Side-chain swaps in a minibinder against phosphoglycerate mutase

Our target is the 2,3-diphosphoglycerate-dependent phosphoglycerate mutase from Eubacteriales, an enzyme of glycolysis.

The target sequence, possibly one domain of the protein, is: MCMEEEMKLYLIRHGETDWNVKRRFQGRSDIPLNEEGRRLARITAQALMHVPFNKIYTSPLKRAYETAMIIKGDRNIPVIEEPRIIEISFGEYEGLCCGKDNYNIPDPAFMNFFDKPEAYIPPKGAERIEELKIRTGDFLQEIVHNKNMENDTILVSTHGAALRGLLSNIRRIGIEDFWRGGVHKNCAVTIVEVNHGQTLIMEEGKTYY

We start from this 76-residue minibinder: MEGLNPEEREALRRFMQMYMSLSPETRAEAAEYFRTHPDPEVREAFRRARAGTASAEQSNRLLRELADFIYDRVFQ

This is the structural model for those sequences.
Amino acid sequence: MCMEEEMKLYLIRHGETDWNVKRRFQGRSDIPLNEEGRRLARITAQALMHVPFNKIYTSPLKRAYETAMIIKGDRNIPVIEEPRIIEISFGEYEGLCCGKDNYNIPDPAFMNFFDKPEAYIPPKGAERIEELKIRTGDFLQEIVHNKNMENDTILVSTHGAALRGLLSNIRRIGIEDFWRGGVHKNCAVTIVEVNHGQTLIMEEGKTYY
Amino acid sequence: MEGLNPEEREALRRFMQMYMSLSPETRAEAAEYFRTHPDPEVREAFRRARAGTASAEQSNRLLRELADFIYDRVFQ
């Protein structure tokens, strides 16, 4: 049976930045793509050239916005900055590193963010994982129930944790399982079909490089 | 921690805090990672940390290795 599939969401994690390479927490810090990030975004754009995107939602941060613009290419379609899909804030810990050669996290319990998210206490100024889930869920619900977009193919350019927020809402998983499936690689694409507000993941974390 | 100076005690405390706050599954995997680590200095550091006798350098090395290990489980 040919599905009367109306909406398709292409969720992409932004390309690589120098802070990704250094395992340096970015959050709301507005770090641009590095050259490798732009190169892999161009490869991804080529792989998606056949996809008929109608519009793009992008986090306002440079790394997500530039990734979106590279994927957009020559298409004449709207690009909408969407604050609800901005990366989780790390507050006072933004710019700090957790790599073995540059580790400088003051409170070791911060690593609960990755291994025990239900016990994670954000540093001052940082966002709770619950807050991230709520705002990404609010965006998702607005999009998947918008009758004016029922036939749209939409690119959503966002970040590692924010994409996990979207997926946690699609799969209705709790905080304890927030990282189930891992963080997608830079420029990895997840494809979601939407039918009458119901979401189905068709492809998850696919890279074209 | 008997016989450790304040710097050594603090370094060991920081490592053990991260290590003991891991989920049981991740902690078991981390223990195996340390016991089989290719660098014998890391293997010795882990043995001493568990015995409460690690130097500050040993404890700090273990902390960095553990953070890297946790990160890799999520991002790779």

The site combines helical target residues, including P108, M111, F114 and D115, with loops carrying R23, K100, Y103, W179 and V183. The binder meets it through helix 1, the following loop, the start of helix 2, and helix 4. Every structure and binding outcome here is predicted by computation, and none is measured.

We begin with S23R, in the binder loop after helix 1, where serine hydrogen-bonds through its backbone to target D115. The variant is predicted to bind much more tightly and becomes the best design so far. Arginine keeps that bond, reaches the backbones of target D115 and E176, and forms a salt bridge with E118. Its length and positive charge probably suit this acidic patch.

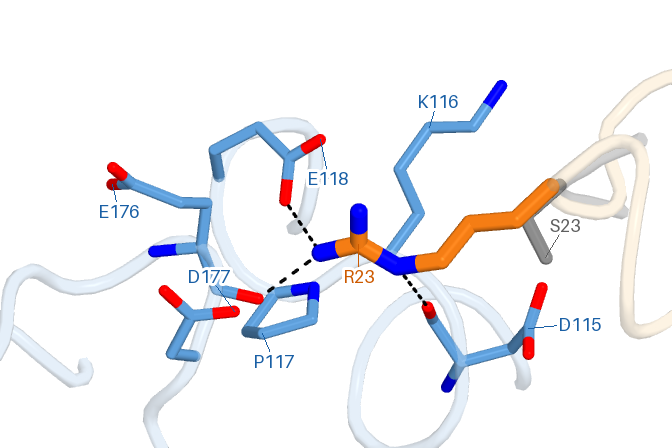
S23R near target D115, E118 and E176, with the old side chain gray, the new one orange and target residues blue. In every panel, a dashed line is a polar contact in that particular model; only those that persist from model to model count as bonds in the text.

I70M changes a helix 4 isoleucine that rests against target M111 and F114. Predicted binding is sharply reduced, so isoleucine stays. Methionine touches F114 and D115 but leaves M111, and binder R14 loses its contacts with target P106 and P108. A longer, unbranched chain may fit this hydrophobic spot poorly and shift the binder.

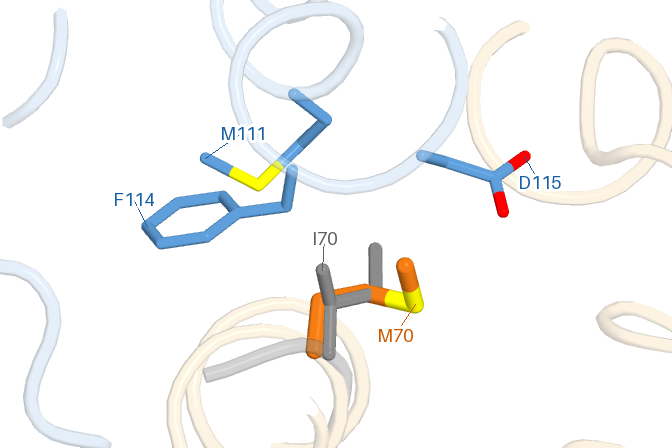
I70M beside target M111, F114 and D115.

Now we pair L22I with D68Y. The binder's loop residue L22 lies against target D115, while D68 in helix 4 forms a salt bridge with target R23 and a hydrogen bond to the K100 backbone. The pair is far inferior by the score and is dropped. Isoleucine still touches D115. Tyrosine hydrogen-bonds to target R23, but the K100 backbone bond disappears, as do the salt bridges from binder positions 68 and 72. The lost negative charge is a likely cause, though this variant cannot separate the swaps.

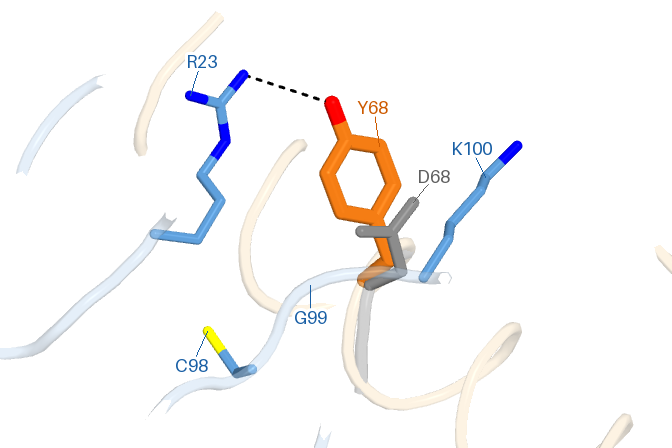
D68Y beside target R23 and K100.

Q17V and S21G come together in helix 1, where glutamine touches target P108 and the serine backbone hydrogen-bonds to target K116. This variant outperforms the best design so far in silico, and both swaps carry forward. Valine contacts P108 and A109, and glycine preserves the backbone bond, although binder R23 loses its salt bridge in this model. A compact nonpolar group may suit the proline and alanine surface, but neither swap can take the credit alone.

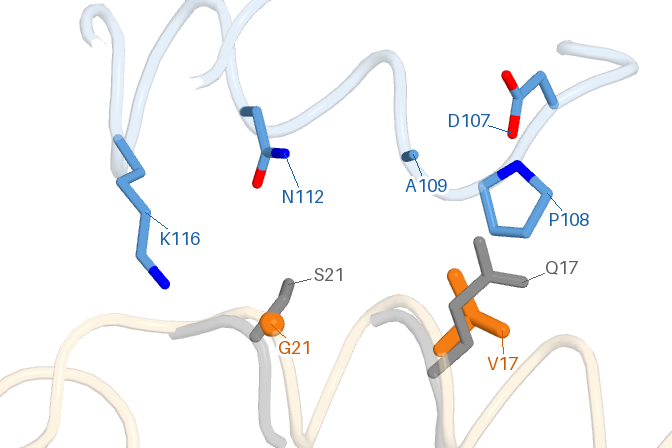
Q17V and S21G near target P108, A109 and K116.

Consider A67V with F75E, both in helix 4. Alanine sits against target Y103 and M111, and phenylalanine against target F114 and V183. The combination is predicted to be strongly deleterious, and we leave it behind. Valine adds target C98 to its contacts, while glutamate gives up F114 and pairs with target R13. Binder R14 and V17 lose target P108, and M18 loses Y103. Extra bulk at 67 could displace helix 1, though the charge at 75 may also cost something.

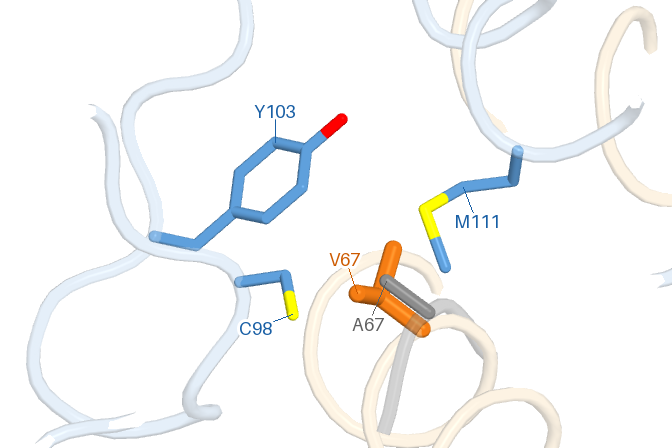
A67V among target C98, Y103 and M111.

V74M alters a helix 4 valine that contacts target F114, W179 and V183 and shares a backbone hydrogen bond with V183. Predicted binding is essentially unchanged, so we keep valine. Methionine no longer packs against V183 but retains both aromatic neighbors and the backbone bond, which may be what matters most here.

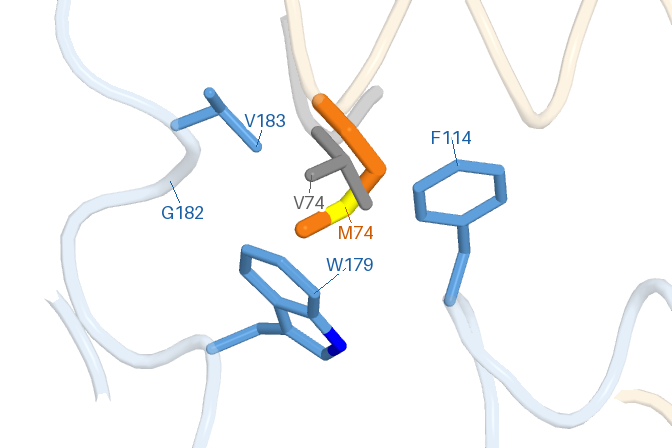
V74M beside target F114, W179 and V183.

Also in helix 4, L63P replaces a leucine lying on target Y103, and D72K replaces an aspartate paired with target R23. This variant is predicted to bind much more weakly and is set aside. Proline makes no lasting target contact, and lysine brings a positive charge close to the target's arginine. Binder M18 loses Y103 and binder D68 loses its backbone bond to K100, although binder R23 regains target E118. Charge repulsion and a proline-distorted helix are both plausible causes.

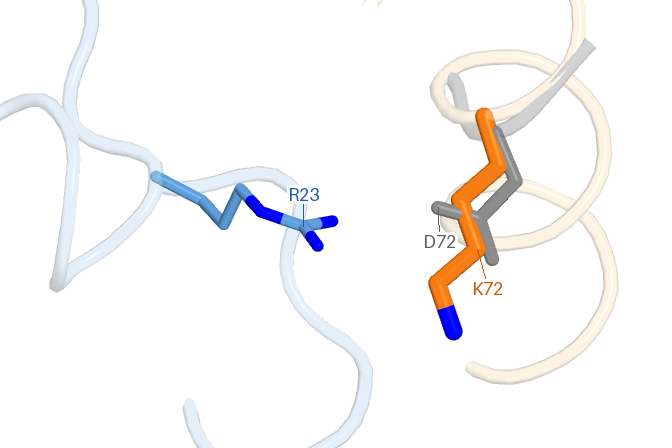
D72K next to target R23.

With F75H, we return to the phenylalanine that lies against target F114 and V183. Predicted binding is improved, and histidine joins the best design so far. It touches the same residues, so the contacts do not explain the gain. Perhaps a smaller, more polar ring suits this position near the binder's end.

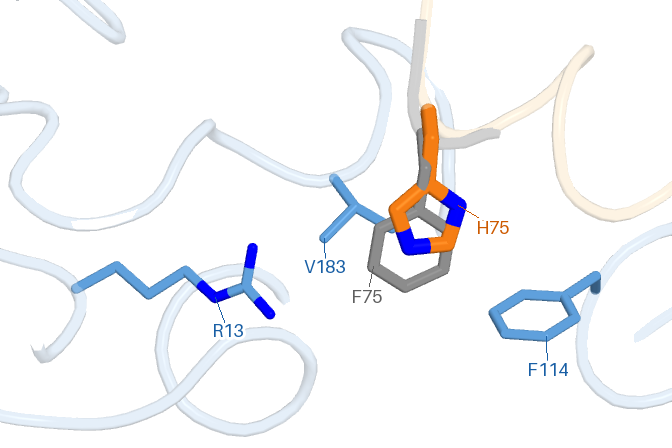
F75H near target R13, F114 and V183.

I70V trims the isoleucine that, in the best design so far, touches target M111. The swap is predicted to be neutral and is not adopted. Valine holds the M111 contact that methinine lost, suggesting that a compact, branched hydrophobic side chain is enough.

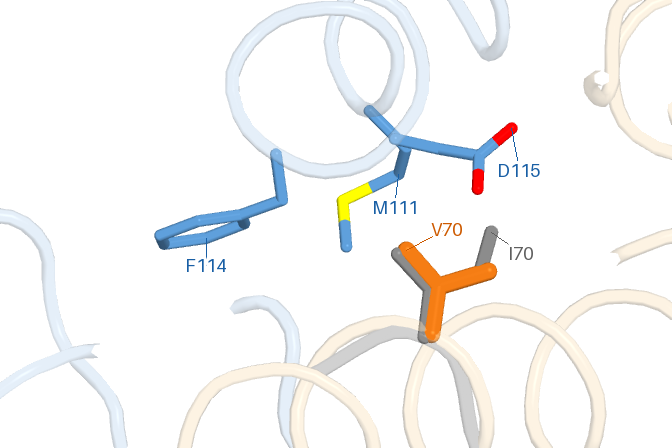
I70V beside target M111, F114 and D115.

In helix 1, M18H replaces a methionine spanning target Y103, P108 and M111. It underperforms in silico, and methionine remains. Histidine reaches only P108, and other contacts rearrange: binder L63 moves from Y103 to P108, V17 loses P108, and R14 loses its bond to target I105. Binder D68 gains contacts with target R23 and G99. A rigid polar ring probably covers the hydrophobic patch less well than flexible methionine.

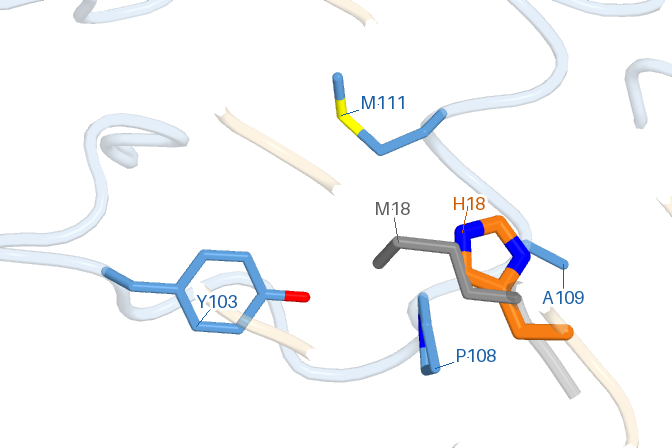
M18H among target Y103, P108 and M111.

Here is D68Y alone, replacing the aspartate that engages target R23 and the K100 backbone. Predicted binding is greatly reduced, so aspartate stays. Tyrosine touches both residues and hydrogen-bonds to the arginine, but the salt bridge and backbone bond are gone, and binder R14 and V17 lose target P108. The swap therefore needs no help from L22I to lower the prediction, which points to a need for a short acidic side chain.

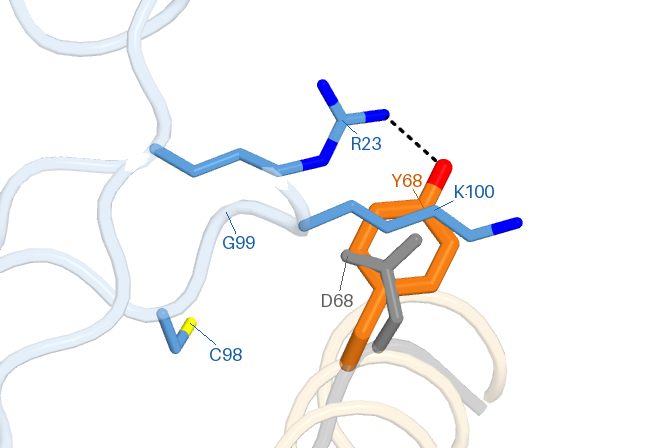
D68Y with target R23, C98, G99 and K100.

Y71E and V74L change neighboring turns of helix 4. Tyrosine lies across target R23, C98 and F114, and valine meets target F114, W179 and V183. The variant is inferior by the score, and neither swap is kept. Leucine preserves valine's contacts. Glutamate still touches C98 and F114 and forms a salt bridge with target R23, while binder D72 loses its own. Binder R73 pairs with target D115, but D68 loses its K100 hydrogen bond and H75 leaves F114. Another acid may merely compete for the arginine while sacrificing aromatic surface, though Y71E is not tested alone.

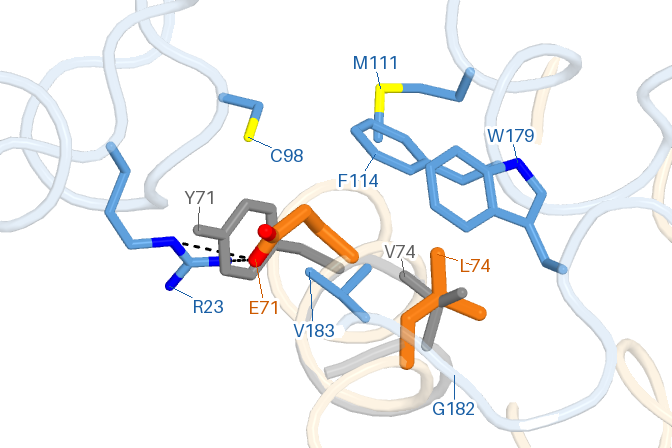
Y71E and V74L near target R23, C98, F114, W179 and V183.

R23A shortens the binder's loop arginine, which in the best design so far contacts target D115, K116, E118 and E176. The variant is predicted to bind more weakly, so we retain arginine. Alanine keeps only the bond from its backbone to D115, and a new salt bridge between binder R73 and target D115 apparently fails to compensate. As with serine, the side chain seems too short to engage the acidic patch.

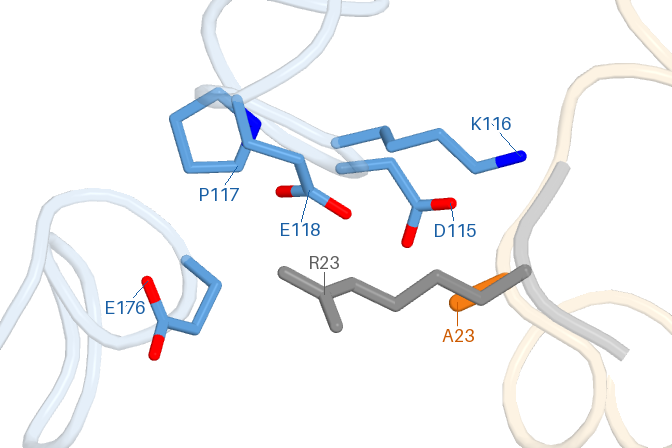
Binder R23A beside target D115, K116, E118 and E176.

Next door, L22A cuts back the leucine resting on target D115. The two designs perform about equally in silico, and leucine stays. Alanine only grazes target D115 and K116; binder I70 picks up D115, and binder E65 loses its salt bridge to target K100. The leucine contact seems to contribute little.

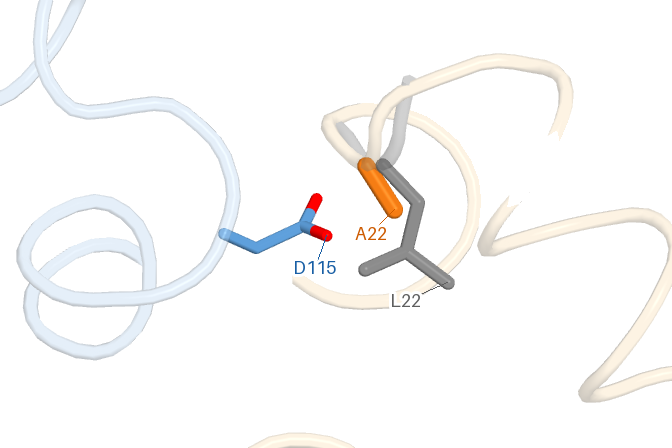
L22A next to target D115.

A67I and D72I put isoleucines in place of the alanine against target Y103 and M111 and the aspartate paired with target R23. This variant underperforms by a wide margin in silico and is discarded. I67 adds contacts with target C98 and P108, while binder R14 and V17 lose P108 and R14 loses its I105 bond. I72 touches the target arginine but cannot pair with its charge. Crowding at 67 would echo the valine variant, but the missing salt bridge could matter as much.

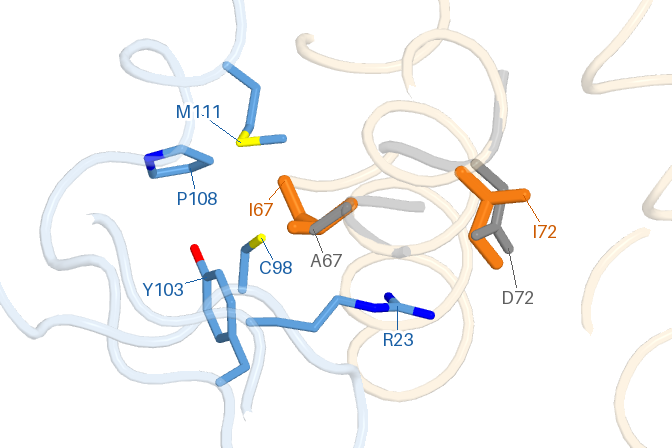
A67I and D72I near target R23, C98, Y103, P108 and M111.

R14L replaces a helix 1 arginine that hydrogen-bonds to the backbones of target I105 and P106 and leans on P108. Predicted binding is about unchanged, and arginine is kept. Leucine retains only the P108 contact, so those hydrogen bonds may offer little over bonds to water.

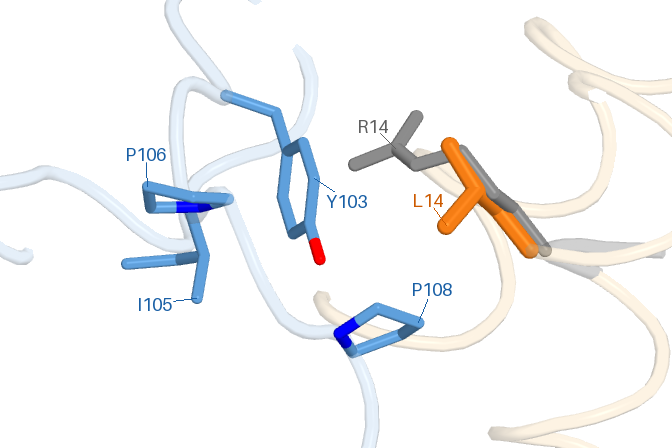
R14L near target I105, P106 and P108.

The best design overall carries Q17V, S21G, S23R and F75H. It is predicted to bind much more tightly than the start, with a confidently modelled interface.

Its sequence is: MEGLNPEEREALRRFMVMYMGLRPETRAEAAEYFRTHPDPEVREAFRRARAGTASAEQSNRLLRELADFIYDRVHQ

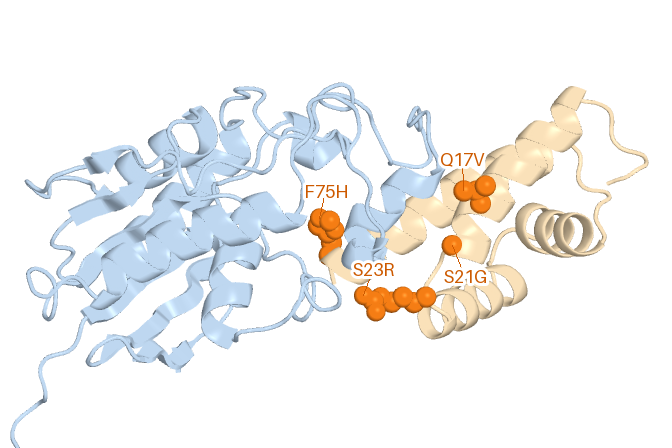
The whole final complex, with the target pale blue, the binder pale orange and the side chains that differ from the start as orange spheres.

So what does this target want? The predictions favor a hydrophobic center flanked by complementary charges. On one side, binder position 23 does best with an arginine reaching target D115, E118 and E176. On the other, aspartates at binder 68 and 72 face target R23, with the clearest evidence for 68. Between them, the models favor flexible methionine at 18, branched isoleucine or valine at 70 and, judging from paired swaps, small alanine at 67 and aromatic tyrosine at 71, together covering target Y103, P108, M111 and F114. Histidine is preferred at 75, as is valine at 17 together with glycine at 21, while positions 14, 22 and 74 tolerate the single swaps tried. The predictions argue against histidine at 18, methionine at 70, a short side chain at 23 and tyrosine at 68. Less directly, they also warn against bulk at 67, proline within helix 4, glutamate at 71 or 75, and giving up the negative charge at 72.